Client: What is the target, and where is its site?

Consultant: It is a CopG family transcriptional regulator from unclassified Methanosarcinales, possibly just one domain. The site is mostly helical, mixing hydrophobic and charged side chains. All structures and binding effects here are inferred by computation, not observed.

Client: The target sequence is MGELIIKIPERVRQEFPEVEWSKVAERAVLEEFRKLASIKLFNELFKHSELTDEDCLKLGKEVNKAVRLRIEKELSA

The starting nanobody, numbered sequentially along its chain, is QVQLQESGGGLVQPGGSLRLSCAASGSTVSDYFMGWYRQPPGKQREWVATIFPLGTIRYADSVKGRFAISRDNAKNTVYLQMNDLKPEDTAVYYCNAGDVLLNSWGQGTQVTVSS

Co-folded model of the target and the binder:
């Protein structure tokens, strides 16, 4: 697990004192990673392939599953 | 870190069959794109077949109908059944485990198809 230090304006922290900003940031980073990883993986696997609509559905499900499995491994480590 | 060990290569006559095995350790094969690649003499490594986590399978056009990839989760092993072998199938065959971040290779097993 890597670490990232972010700066949050003090007035924002004071306005919302019960917010755990570290968890908000973690979720935002993981959601952005999920989006980027799914696009990158699909493009790398299939950018030169002629795919039917059925193929795209099956492979899209495979890509989504694979990215979720990787995220689970990163959070468990 | 997943570690991969291929086996089952050898010398076979044209028209013959071989079954390659890829035993995995350190992680579960069904979590990955498990694939076979091959490197013919003097040529670049080329993709052969992949089995995806949910069980979707894809093959290179050159091996469709002759090769079959399968996965045995209980043994944590992926197989490549190669039938109707041709001299152009001669290559070192590599097992690969991949996902968005991981790309692990075995050491390879030699397949030689010759009279």
């Amino acid at each position: 697990m890597g670490e990232l230090i972010i700066k949050i304006p003090e007035r924002v922290r004071q306005e919302f004192p019960e917010v755990e900003w570290s968890k908000v940031a973690e979720r935002a980073v993981l959601e952005e990673f999920r989006k980027l990883a799914s696009i990158k993986l699909f493009n790398e696997l299939f950018k030169h392939s002629e795919l039917t609509d059925e193929d795209c559905l099956k492979l899209g499900k495979e890509v989504n599953k694979a990215v979720r499995l990787r995220i689970e491994k990163e959070l468990s480590a | 870190q997943v570690q991969l060990q291929e086996s089952g290569g050898g010398l076979v006559q044209p028209g013959g069959s071989l079954r390659l095995s890829c035993a995995a350790s350190g992680s579960t094969v069904s979590d990955y794109f498990m694939g076979w690649y091959r490197q013919p003499p003097g040529k670049q490594r080329e993709w052969v077949a992949t089995i995806f986590p949910l069980g979707t399978i894809r093959y290179a056009d050159s091996v469709k109908g002759r090769f079959a990839i399968s996965r045995d989760n209980a043994k944590n092993t992926v197989y490549l059944q190669m039938n109707d072998l041709k001299p152009e199938d001669t290559a070192v065959y590599y097992c690969n485990a991949g996902d968005v971040l991981l790309n692990s290779w075995g050491q390879g097993t030699q397949v030689t198809v010759s009279s």

Evaluate the first trial, G98→R in the binder's CDR3: better, worse or equivalent?

Consultant: A worse binder, by prediction. The glycine has no steady target contact, and the arginine variant has no reliable pose, so contacts cannot explain the loss.

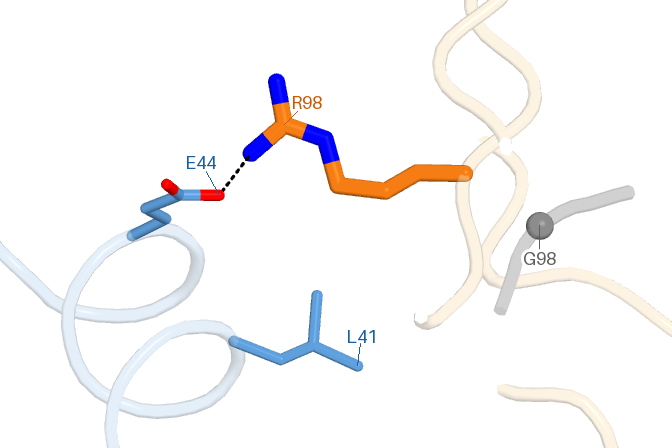
G98→R near target L41 and E44, with the old side chain gray, the new one orange and target residues blue. Here and below, any dashes link polar atoms that lie close in one sampled model; only those that persist from model to model count as bonds in the text.

Client: After V100→Y + L101→W in CDR3, does the binder bind more or less avidly?

Consultant: Far more avidly, the prediction says. Position 100 keeps target A37 and R70 and adds target F33 and L41. Position 101 keeps target F33 and R70 and adds E74. The larger rings probably cover more hydrophobic surface, though the credit belongs to the pair. This becomes the current lead.

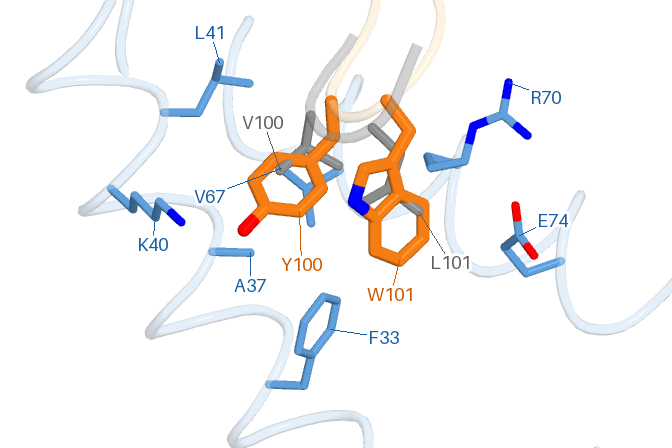
V100→Y + L101→W with target F33, A37, L41, R70 and E74.

Client: What's the effect of R58→N in CDR2?

Consultant: Strongly negative, as modelled. The arginine rests against target L59, while the short, neutral asparagine leaves the binding pose uncertain. Length or charge may matter.

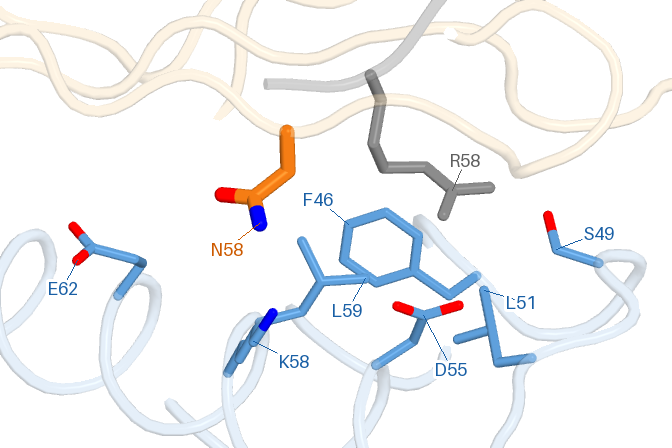
R58→N near target D55 and L59.

Client: Evaluate P53→I, also in CDR2.

Consultant: A better predicted binder. Proline only grazes target E62, K65 and A66. Isoleucine packs against K65, A66 and L69 and makes a backbone hydrogen bond to E62, plausibly using the amide hydrogen that proline lacks. Binder F33 also gains target E62 and V63, and binder Y100 gains V67. The change joins the current lead.

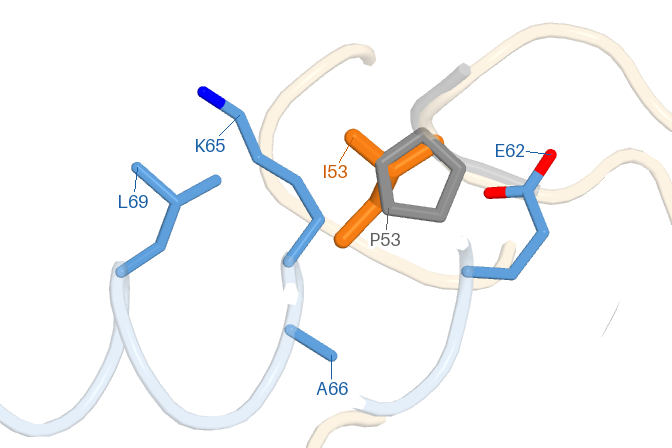
P53→I with target E62, K65, A66 and L69.

Client: More or less avid after I53→L + Y100→V?

Consultant: Less, by prediction. Leucine keeps the hydrogen bond but misses target L69. Valine touches target V67 and R70, giving up F33, A37 and L41. Binder F33 and D99 lose packing too. Either change could be responsible.

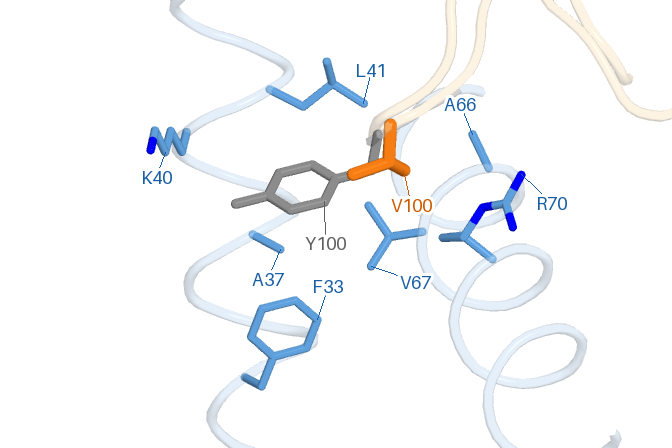
Y100→V with target F33, A37, L41, V67 and R70.

Client: What's the effect of F52→L + L54→S in CDR2?

Consultant: Sharply negative in the model. In the current lead, F52 sits against target F46, L59 and E62, and L54 lies along target K61, E62 and K65. Both replacements remove nonpolar surface, which may be why no dependable pose emerges.

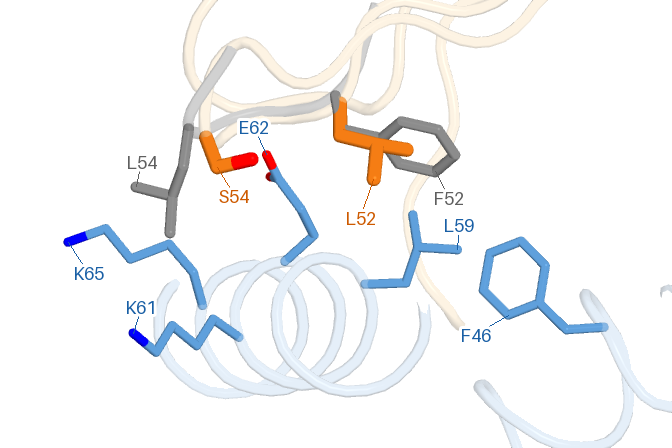
F52→L + L54→S, laid onto the earlier pose, near target F46, L59, K61, E62 and K65.

Client: Evaluate Y32→F in CDR1 together with Y100→V.

Consultant: A worse binder, as computed. Binder Y32 leans on target K73, which phenylalanine hardly reaches. Valine again gives up target F33, A37 and L41, while binder D31 and D99 lose packing on L69 and R70, respectively. The recurring valine is suspect, but it is not isolated.

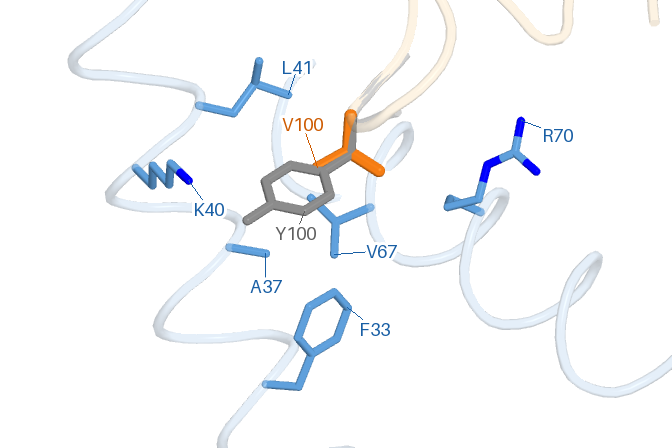
Y100→V with target F33, A37, L41, V67 and R70.

Client: Is binding more or less avid after R58→L?

Consultant: Much less, the model suggests. Leucine might seem a natural partner for target L59, yet no trustworthy pose results. Hydrophobicity apparently cannot replace what arginine supplies.

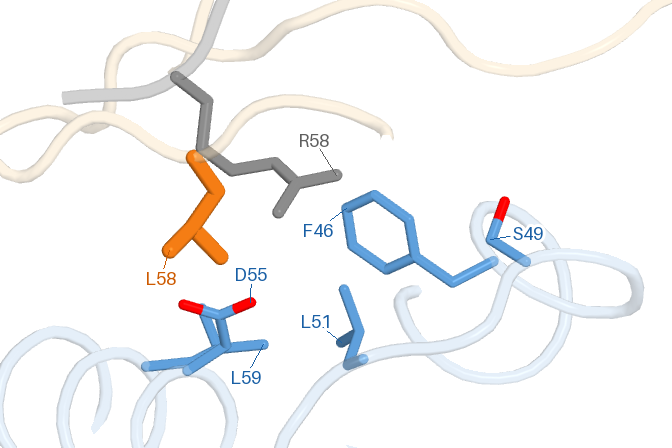
R58→L near target L51, D55 and L59.

Client: What's the effect of R58→L + Y100→V?

Consultant: Strongly negative, by prediction. Here leucine does contact target L59, and L51 too. Valine holds only target A37 and R70. Binder F52 trades target F46 for L45, and binder F33 loses V63. Since R58→L alone also does badly, the valine need not be the main cause.

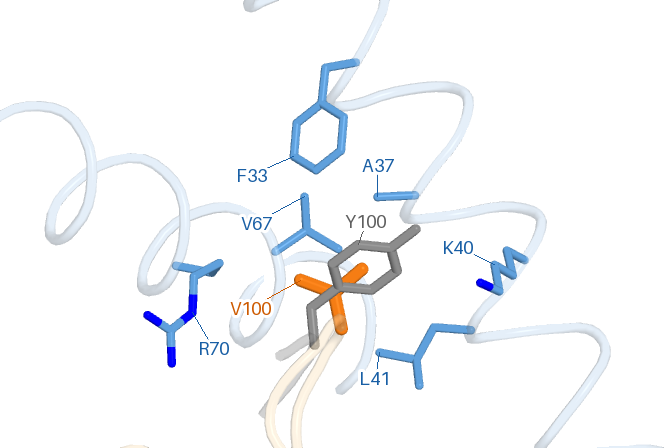
Y100→V with target F33, A37, L41, V67 and R70.

Client: Evaluate F52→H.

Consultant: A far worse predicted binder, with no convincing pose. Histidine keeps a ring, but a smaller, more polar one, which probably suits the greasy target F46 and L59 poorly.

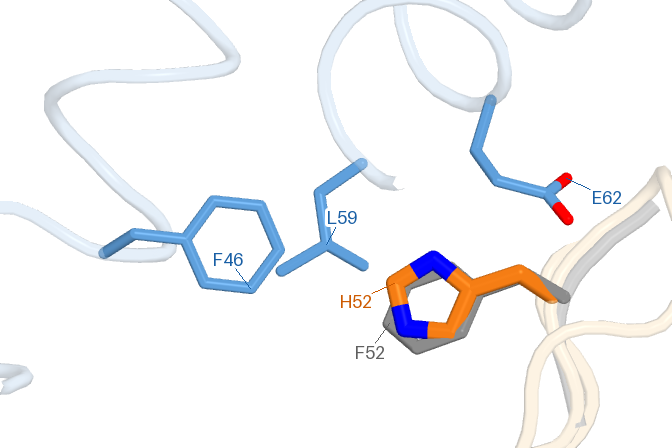
F52→H, laid onto the earlier pose, near target F46, L59 and E62.

Client: After D31→M in CDR1, more or less avid?

Consultant: Far less, as modelled. The aspartate packs against target L69 and K73 and forms a salt bridge with K73. Uncharged methionine only brushes both, suggesting that the charge pair anchors this loop.

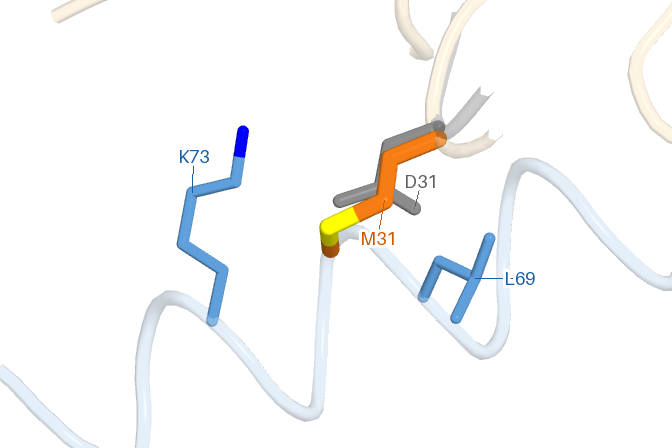
D31→M with target L69 and K73.

Client: What's the effect of Y32→W?

Consultant: Heavily negative, by prediction. Tyrosine's packing on target K73 gives way to glancing contact with R70 and K73. Binder D31 and D99 also lose packing on L69 and R70, so the bulkier ring may disturb its neighbours.

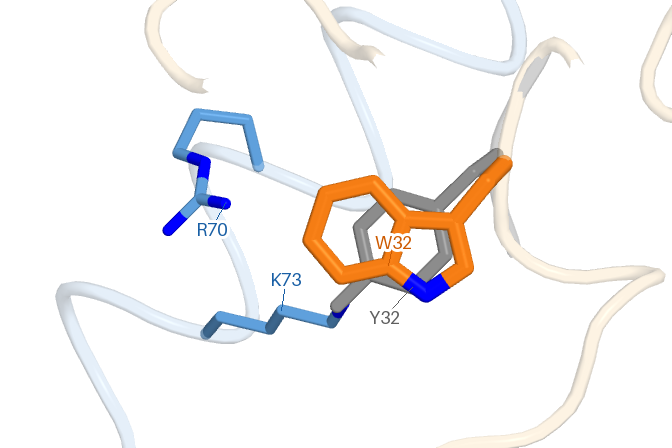
Y32→W with target R70 and K73.

Client: Evaluate R58→Q.

Consultant: A much worse binder in the model. Glutamine keeps the contact with target L59, and only binder D31's packing on L69 disappears, so contacts explain little. All three replacements at 58 remove a positive charge. Attraction to nearby target D55 is a possible reason, although no salt bridge is modelled there.

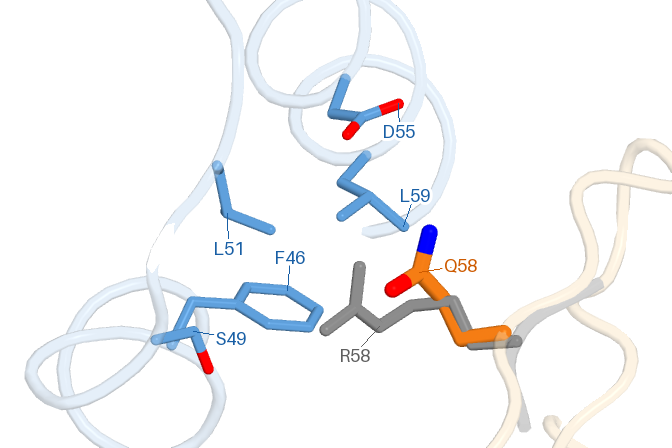
R58→Q near target D55 and L59.

Client: More or less avid after F52→L alone?

Consultant: Far less, it is predicted. Leucine retains target E62 but loses F46 and L59, apparently lacking the ring's reach. This change is enough for a large loss, so the earlier pairing says little about L54→S.

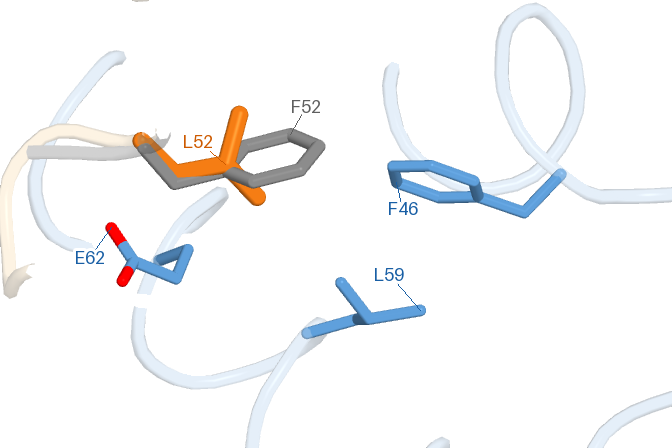
F52→L with target F46, L59 and E62.

Client: What's the effect of S27→T + Y32→L in CDR1?

Consultant: Roughly neutral, as computed, and the current lead stays. Position 27 skims target K73 before and after. Leucine at 32 hardly touches K73, and binder D31 loses its packing there but keeps the salt bridge. Close contact from position 32 therefore seems dispensable, at least in this pairing.

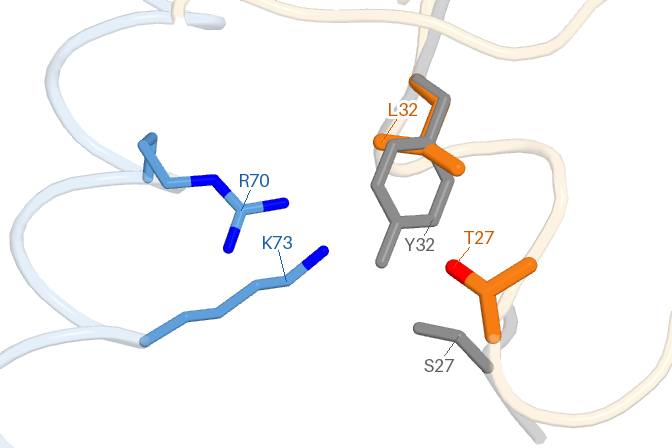
S27→T + Y32→L near target R70 and K73.

Client: Evaluate G98→R on the current lead.

Consultant: A better binder, by prediction, and it is kept. Where glycine has no steady contact, arginine forms a salt bridge with target E44. The same change hurts the starting design, so perhaps I53, Y100 and W101 now settle the binder where arginine can reach that partner.

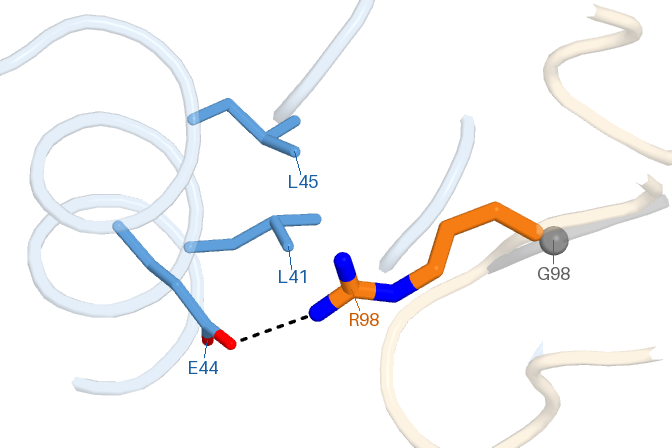
G98→R with target L41, E44 and L45.

Client: After F52→W, more or less avid?

Consultant: Much less, the prediction indicates, and no pose is credible. Tryptophan may be too bulky for phenylalanine's place against target F46, L59 and E62. With leucine and histidine also losing, this spot seems selective for both shape and hydrophobicity.

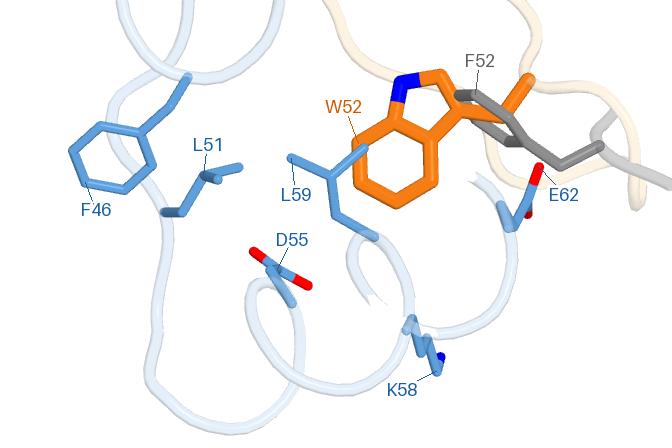
F52→W near target F46, L59 and E62.

Client: Which design is best overall?

Consultant: The one carrying P53→I + G98→R + V100→Y + L101→W. It is predicted to bind far better than the start, with a confidently modelled interface. Its sequence is QVQLQESGGGLVQPGGSLRLSCAASGSTVSDYFMGWYRQPPGKQREWVATIFILGTIRYADSVKGRFAISRDNAKNTVYLQMNDLKPEDTAVYYCNARDYWLNSWGQGTQVTVSS

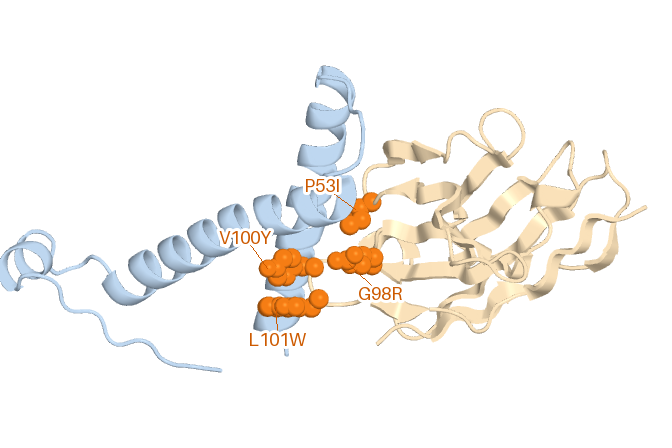
The final complex, with the target pale blue, the binder pale orange and side chains that differ from the start as orange spheres.

Client: What does this target want from a binder?

Consultant: The predictions favor hydrophobic packing flanked by matched charges. In CDR2, they favor phenylalanine at 52 against target F46 and L59, isoleucine at 53 against target A66 and L69, and arginine at 58. The backbone of binder residues 53 to 56 hydrogen-bonds to target E62. Binder F33 covers target L45, V63 and A66, though no trial varies it.

In CDR3, they favor the large aromatics Y100 and W101 together, over the patch around target F33 and R70. Salt bridges join binder D31 to target K73, binder D99 to target R70 and, in the improved design, binder R98 to target E44.

They argue against removing the charge at binder 31 or 58, putting leucine, histidine or tryptophan at 52, or putting tryptophan at 32. Returning to valine at 100 also looks unfavorable, though it appears only alongside other changes.